# Nanobody mutations against a Lokiarchaeota Roadblock/LC7 protein

The target, a Roadblock/LC7 domain-containing protein from a Candidatus Lokiarchaeota archaeon: MSKESSEQPVVKNVRLILDEIKKKGNLNGVLFSYKEGSLIADNIEAQLDKSVFSSMCASVLESASSLGKSSGGLKLKKIITELESQIIIILECSDDTFLTLLLNQNSETGKILSNINYYIRKIILLYEQRK

The starting binder, a 121-residue nanobody (VHH): QVQLVESGGGLVQAGGSLRLSCAASGFTISKGIMYWYRQAPGKEREWVAAIAGGTGRTRYADSVKGRFTISRDNAKNTVYLQMNSLKPEDTAVYYCNVFLISSGDELYDYWGQGTQVTVSA

The two are predicted to dock like this:
């Protein structure tokens, strides 16, 4: 009962970093996920099925990574998906995790991309210290 | 008031060694994760190594694995970076960094002023 309704302390701390990313980039939201598709933490306020969305982003990441391998063993840097009114950026974090950024037309894309690796490092090392 | 002060930089020939120190004040390093970053002229700042002050667990960038060792002395509130087998591409300003989350859920990101490391061919 106590664990069902409460967030693990490390997940809360990761979300605080996601909140900083969201604020700095003026984003719609940020998700931190396992590459197998399960969601670890997010700050999305929109009504969407977060579990399904995370799983779809993981599938996109897997396909893009395979494309890089097929193209002469090139390492994936980032994925940018431009939709009618939204941009989705997917970035690897560790061997088994990734970050998804949801941008709008007012987002500070250049500012957030120039700083994102700094935040990714903080998230990874914080999360690896679980408990 | 949190302060990080790096020292130990200098000029060294390729293949040589240096040991950097980062003295922390205003917080206890056992409560955070301590980082080393570096920045070469005209390049972006890049992560080098990290140590969890509480557990002592370490992580390294691939470019320095096997050559650099991060350590800490919680009694002296100090973090060290032992740099062996130095290469000209290790030339950079080295920065100490800490990222803290307070009990009030506030994020604190502190940097030292940096120490220059120059590796000659």
């Amino acid at each position: 009962m106590s664990k069902e309704s409460s967030e693990q302390p490390v997940v809360k701390n990761v979300r605080l970093i996601l909140d900083e990313i969201k604020k700095k980039g003026n984003l719609n939201g940020v998700l931190f996920s396992y590459k197998e598709g399960s969601l670890i933490a997010d700050n999305i306020e929109a009504q969407l099925d977060k579990s399904v969305f995370s799983s779809m982003c993981a599938s996109v990441l897997e396909s893009a990574s395979s494309l890089g391998k097929s193209s002469g063993g090139l390492k994936l840097k980032k994925i940018i998906t431009e939709l009618e009114s939204q941009i989705i950026i997917i970035l690897e974090c560790s061997d088994d995790t990734f970050l998804t950024l949801l941008l709008n037309q007012n987002s500070e894309t250049g500012k957030i991309l120039s700083n994102i690796n700094y935040y990714i490092r903080k998230i990874i090392l914080l999360y690896e210290q679980r408990k | 008031q949190v302060q990080l002060v790096e020292s130990g930089g200098g000029l060294v020939q390729a293949g040589g060694s240096l040991r950097l120190s980062c003295a922390a004040s205003g917080f206890t390093i056992s409560k955070g994760i301590m980082y080393w970053y570096r920045q070469a002229p005209g390049k972006e700042r890049e992560w080098v190594a990290a140590i969890a002050g509480g557990t002592g667990r370490t992580r390294y960038a691939d470019s320095v694995k096997g050559r650099f060792t991060i350590s800490r002395d919680n009694a002296k509130n100090t973090v060290y970076l032992q740099m062996n087998s130095l290469k000209p591409e290790d030339t950079a300003v080295y920065y100490c960094n800490v990222f803290l989350i307070s009990s009030g859920d506030e994020l604190y990101d502190y940097w030292g002023q940096g120490t220059q490391v120059t590796v000659s061919a």

The site lay on the target's helices. The binder's CDR3 reached target residues K12, N13, L16, I17, Y118 and K122, while CDR1 and CDR2 covered L125, E128 and Q129. Framework aromatics rested against the target's Y118 and R121. Numbering is sequential along each chain and follows no antibody scheme.

All structures and binding effects here were computed, and none was measured. Each mutant was built from and compared with the reference, meaning the best design up to that point.

## 1. I33→F, F99→D, D105→I

Mutant I33→F, F99→D, D105→I had greatly diminished predicted binding. It could not be placed reliably on the target. In the reference, I33 in CDR1 lay against target L125, L126 and Q129. In CDR3, F99 covered target I17 and K122, and D105 formed a salt bridge with target K12. A bulkier side chain at 33, a charge facing I17 or the missing acid could each have contributed. The starting design remained the reference.

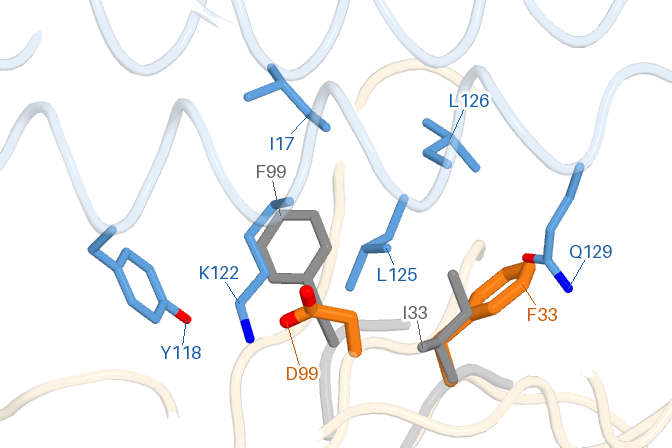
I33→F and F99→D laid onto the reference pose near target I17, K122 and L125, with old side chains gray, new ones orange and target residues blue. Only one of the repeated predictions is pictured each time, with dashes for its possible hydrogen bonds; a bond that most other predictions lack is treated as absent in the text.

## 2. Y35→F

When it came to Y35→F, predicted binding stayed about where it was. This CDR1 tyrosine had touched target K122 and L125, and phenylalanine kept only the K122 contact. The hydroxyl had no hydrogen bond to the target in this pose, which may be why removing it mattered little. The mutation was not kept.

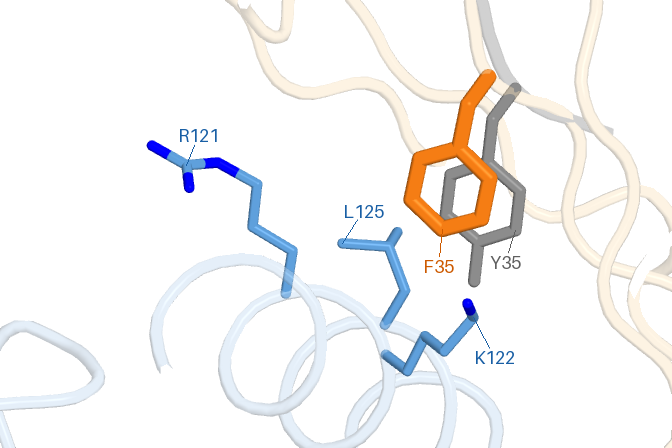
Y35→F beside target R121, K122 and L125.

## 3. D105→T

The D105→T variant was predicted to bind far less strongly. No dependable pose emerged. Aspartate had paired with target K12 and rested against L16, and uncharged threonine cannot form that salt bridge. The starting interface may have depended on this pairing, though without a pose the cause was uncertain. The reference stood.

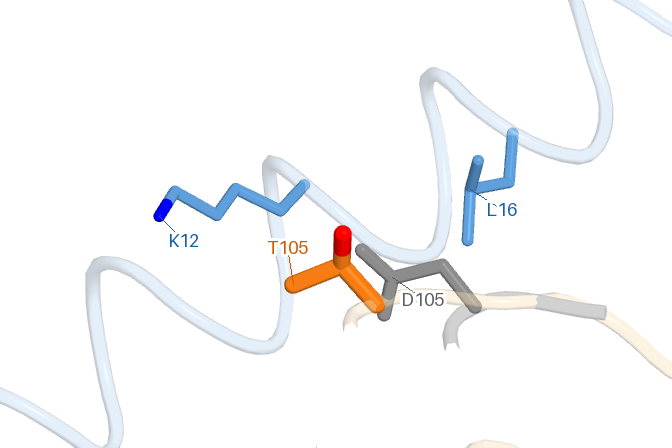
D105→T near target K12 and L16.

## 4. F99→V

Put simply, F99→V made the modelled binder stick to the target much less tightly. Its position on the target became uncertain. Phenylalanine had spanned target I17 and K122, a lysine whose long hydrocarbon stem can support a ring. Valine is hydrophobic too, but was probably too short to fill that space. F99 was retained.

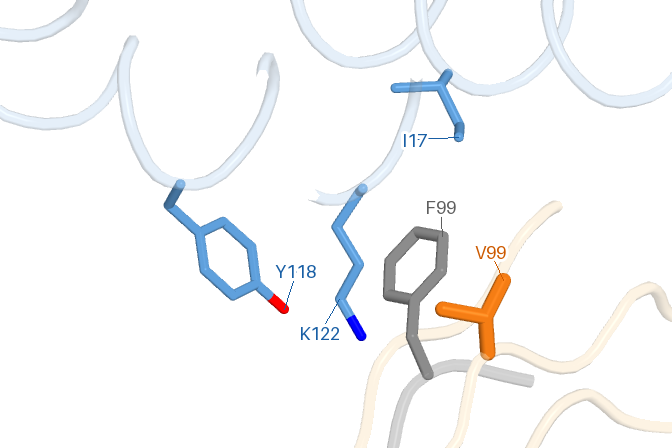
F99→V among target I17, Y118 and K122.

## 5. I33→V

If the binder underwent I33→V, its complex was expected to form far less readily. Again there was no trustworthy pose. Valine is just one carbon smaller than isoleucine, which suggested that the target patch of L125, L126 and Q129 needed the longer side chain's reach. The mutation was discarded.

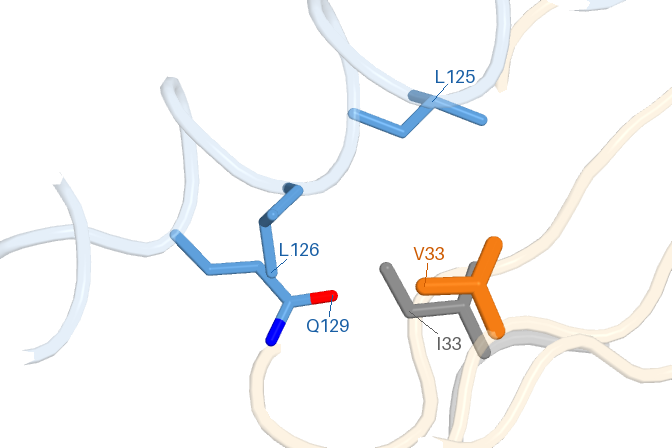
I33→V facing target L125, L126 and Q129.

## 6. R57→Y

The R57→Y variant was a keeper, predicted to bind the target better. Arginine in CDR2 had offered only a hydrogen bond to the backbone of target E128. Tyrosine also hydrogen-bonded to E128, and lay against L125, E128 and Q129. Nearby, binder A50 and R59 gained contact with target L125 and I124 respectively, while binder I33 lost Q129 and Y35 lost L125. The broad ring probably suited this mixed polar and nonpolar surface better than a flexible, charged chain. This mutant became the reference.

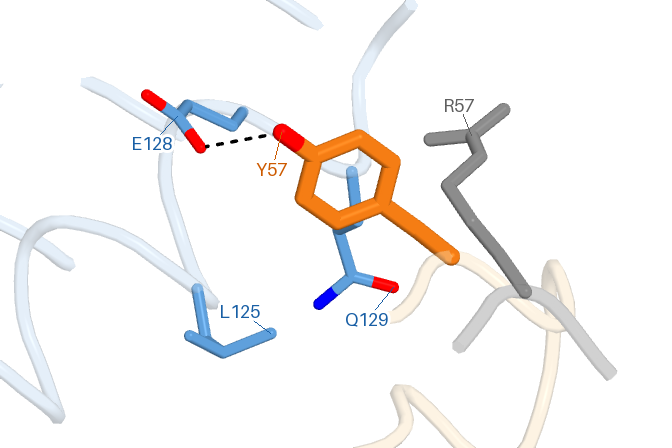
R57→Y alongside target L125, E128 and Q129.

## 7. F99→N, L107→Y, D109→M

Mutant F99→N, L107→Y, D109→M showed sharply diminished computed binding. The three CDR3 mutations left no reliable pose. In the reference, F99 covered target I17 and K122, and L107 lay on L16, I17 and E20. D109 hydrogen-bonded to target Y118 and formed a salt bridge with K122. Losing the ring at 99 fitted the earlier setbacks there, but a bulkier residue at 107 or the lost charge at 109 may also have hurt. None was carried forward.

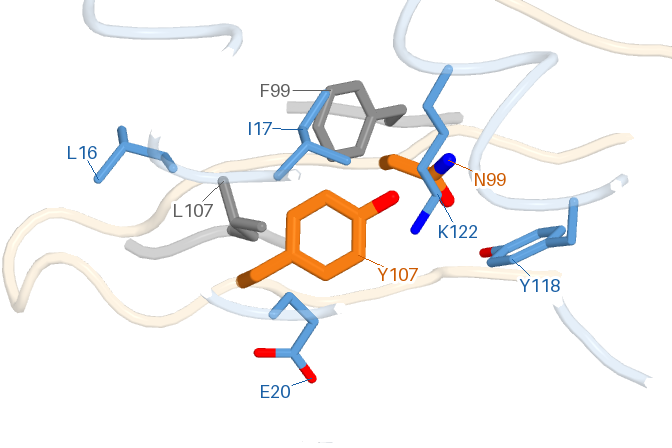
L107→Y and F99→N laid onto the reference pose near target L16, I17, E20 and K122.

## 8. Y35→F

As for Y35→F, now alongside Y57, predicted binding got better. In this reference, Y35 touched target R121 and K122 and hydrogen-bonded to the R121 backbone. Phenylalanine kept the packing without the bond. Binder R59 also lost contact with target I124, and D109 lost its hydrogen bond to Y118. These losses did not explain the gain. Since mutant 2 had been neutral, the effect apparently depended on the surrounding residues. F35 joined the reference.

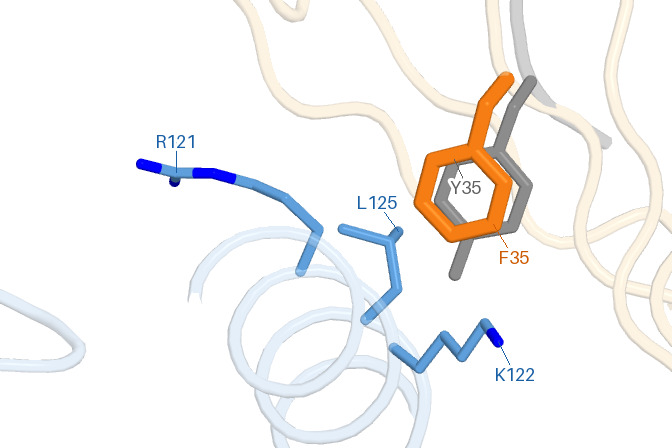
Y35→F next to target R121, K122 and L125.

## 9. I33→L, F35→Y, Y57→R

The I33→L, F35→Y, Y57→R variant probably bound less strongly, according to the prediction. L33 kept target L125 and L126 and added K122, while Y35 regained its bond to the R121 backbone and touched L125. R57 still met E128 but gave up L125 and Q129, and binder T55 lost its hydrogen bond to Q129. Undoing the two accepted mutations was the likeliest cause, so leucine could not be judged separately. The reference was unchanged.

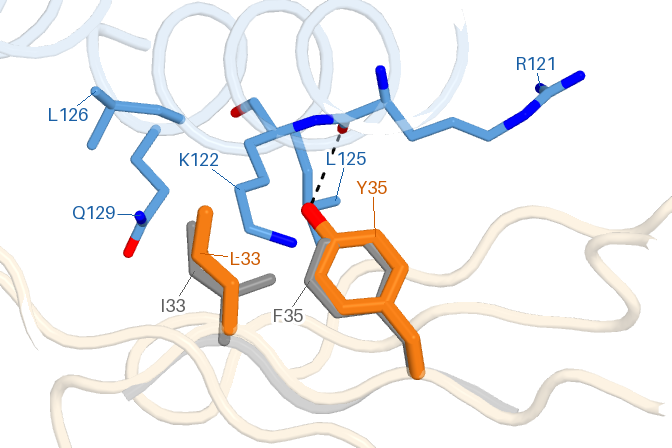
I33→L and F35→Y against target R121, K122, L125 and L126.

## 10. T55→V, R59→L, L107→I

In short, T55→V, R59→L and L107→I together gave a much looser predicted grip on the target. In CDR2, valine lacked the hydroxyl with which T55 had bonded to target Q129, and it made no lasting contact. L59 still touched target L125 and removed a positive charge near R121, but gave up the salt bridge with E128. I107 kept target L16 and lost E20. Removing polar partners for E128 and Q129 plausibly cost the most, though no mutation was isolated. All three were rejected.

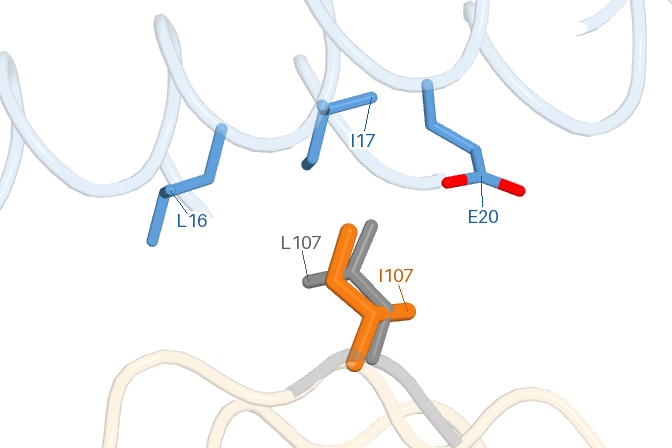
L107→I near target L16, I17 and E20.

## 11. I33→L, L100→M, G104→S

With I33→L, L100→M and G104→S, the complex was expected to form more readily. Leucine covered target L125 and L126, as isoleucine had. CDR3 positions 100 and 104 made no lasting target contact before or after. Binder F35 and A52 gained contact with L125, while R59 lost it. Packing around L125 may have improved, or the CDR3 mutations may have influenced the loop's shape, so the credit could not be assigned. All three entered the reference.

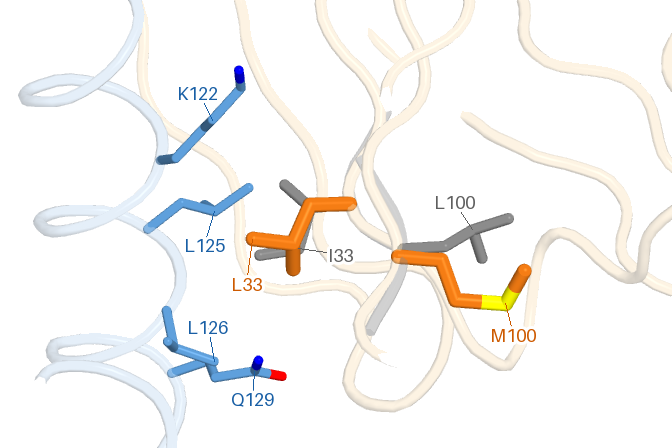
I33→L and L100→M, with target K122, L125, L126 and Q129.

## 12. L33→I, M34→I, Y57→R

The L33→I, M34→I, Y57→R variant was one to drop, with worse predicted binding. I33 kept target L125 and L126 and added Q129. Binder M34 had only grazed L125, and I34 made no consistent contact. R57 bonded to the E128 backbone but lacked tyrosine's packing, while binder T55 lost Q129 and A52 lost L125. As in mutant 9, arginine at 57 came with a thinner CDR2 interface, making it the main suspect. The reference held.

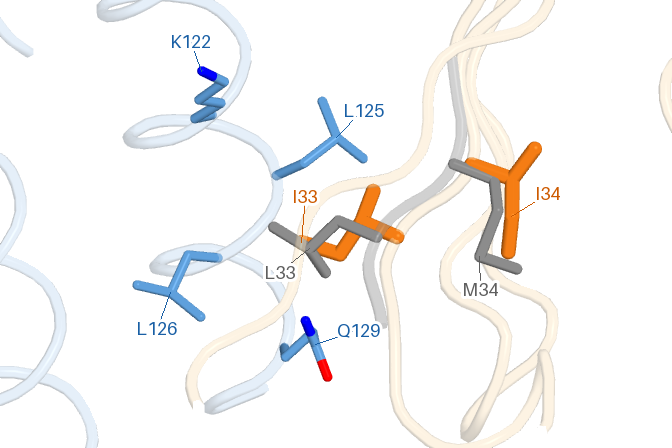
L33→I and M34→I near target K122, L125, L126 and Q129.

## 13. D105→T

Mutant D105→T, made on the current reference, roughly preserved predicted binding. Threonine lost the salt bridge with target K12 but stayed against L16. The same mutation had been very damaging in mutant 3, so the changes accepted since then may have made this charge pair dispensable. D105 was left in place.

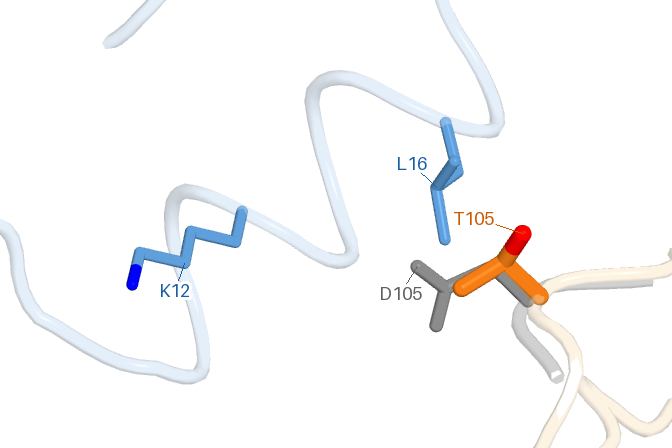
D105→T beside target K12 and L16.

## 14. D105→E

When it came to D105→E, computed binding stayed much the same. Glutamate kept both the salt bridge with target K12 and the contact with L16. The flexible lysine could presumably accommodate the longer acid. The mutation was not adopted.

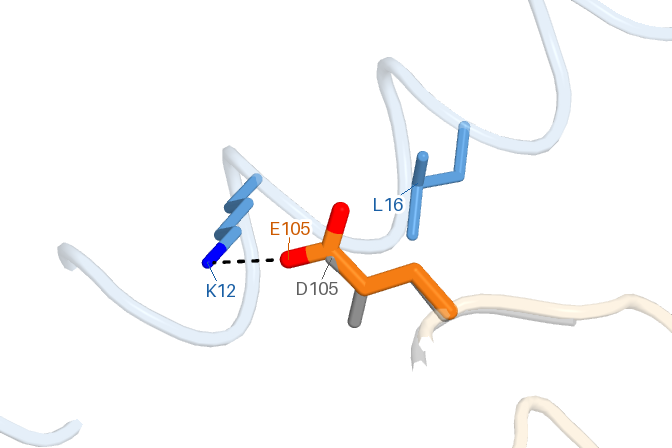
D105→E facing target K12 and L16.

## 15. D105→S

The D105→S variant was predicted to bind about as strongly as the reference. Serine touched target L16 and had no salt bridge with K12. Together with threonine and glutamate, it suggested that neither charge nor exact size mattered much here in this background. The reference kept D105.

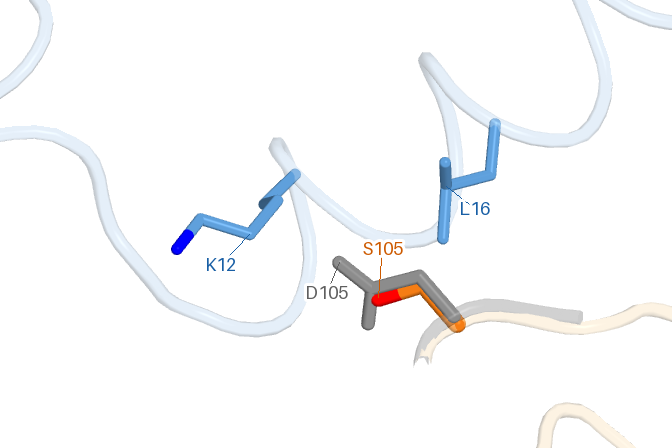
D105→S next to target K12 and L16.

## 16. A52→G, T55→M, D109→N

Put simply, A52→G, T55→M and D109→N made the modelled binder stick less tightly. Without alanine's methyl group, G52 only brushed target L125 and Q129. M55 lost threonine's hydrogen bond and packing with Q129, and neutral N109 gave up the salt bridge with target K122. Binder Y57 also lost its contact with L125 and its bond to E128. A new hydrogen bond from the binder's G53 backbone to Q129 apparently did not compensate. The individual costs could not be separated, and none of the mutations was kept.

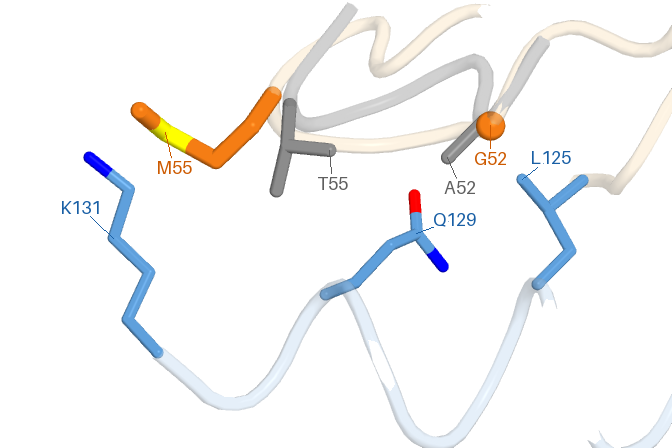
A52→G and T55→M near target L125, Q129 and K131.

## Final design

The best design overall was mutant 11: QVQLVESGGGLVQAGGSLRLSCAASGFTISKGLMFWYRQAPGKEREWVAAIAGGTGYTRYADSVKGRFTISRDNAKNTVYLQMNSLKPEDTAVYYCNVFMISSSDELYDYWGQGTQVTVSA

It carried I33→L, Y35→F, R57→Y, L100→M and G104→S. Its predicted binding was far better than that of the start, and its interface was modelled with confidence.

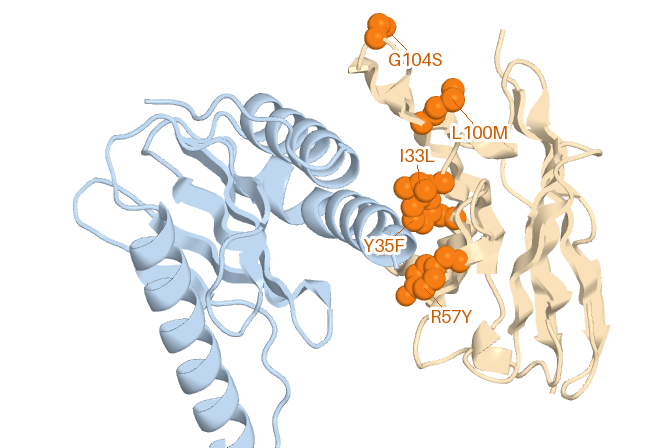
The whole final complex, with the target pale blue, the binder pale orange and side chains that differ from the start as orange spheres.

## What the target wants

The predictions favored hydrophobic cover around target L125 and L126, supplied by binder L33, F35, A50, A52 and Y57. Tyrosine at 57 gave a gain on its own, combining packing with a hydrogen bond to E128. Position 33 accepted leucine or isoleucine, and phenylalanine at 35 helped once Y57 was present.

In CDR3, the predictions favored a large hydrophobic ring at 99 over target I17 and K122, with L107 remaining on L16 and E20. Binder Y37, R45 and W111 lay against target Y118, and W47 against R121, but these framework positions were never varied.

The favored designs also kept polar partners: binder T55 for target Q129, R59 for E128 and D109 for K122. Every mutant that replaced one fared worse, though always with other mutations present. The acid at 105 appeared important at the start but optional in the final background.

The predictions argued most clearly against shrinking position 33 or 99 to valine. They also disfavored restoring arginine at 57 and, more tentatively, trading those polar partners for hydrophobic side chains.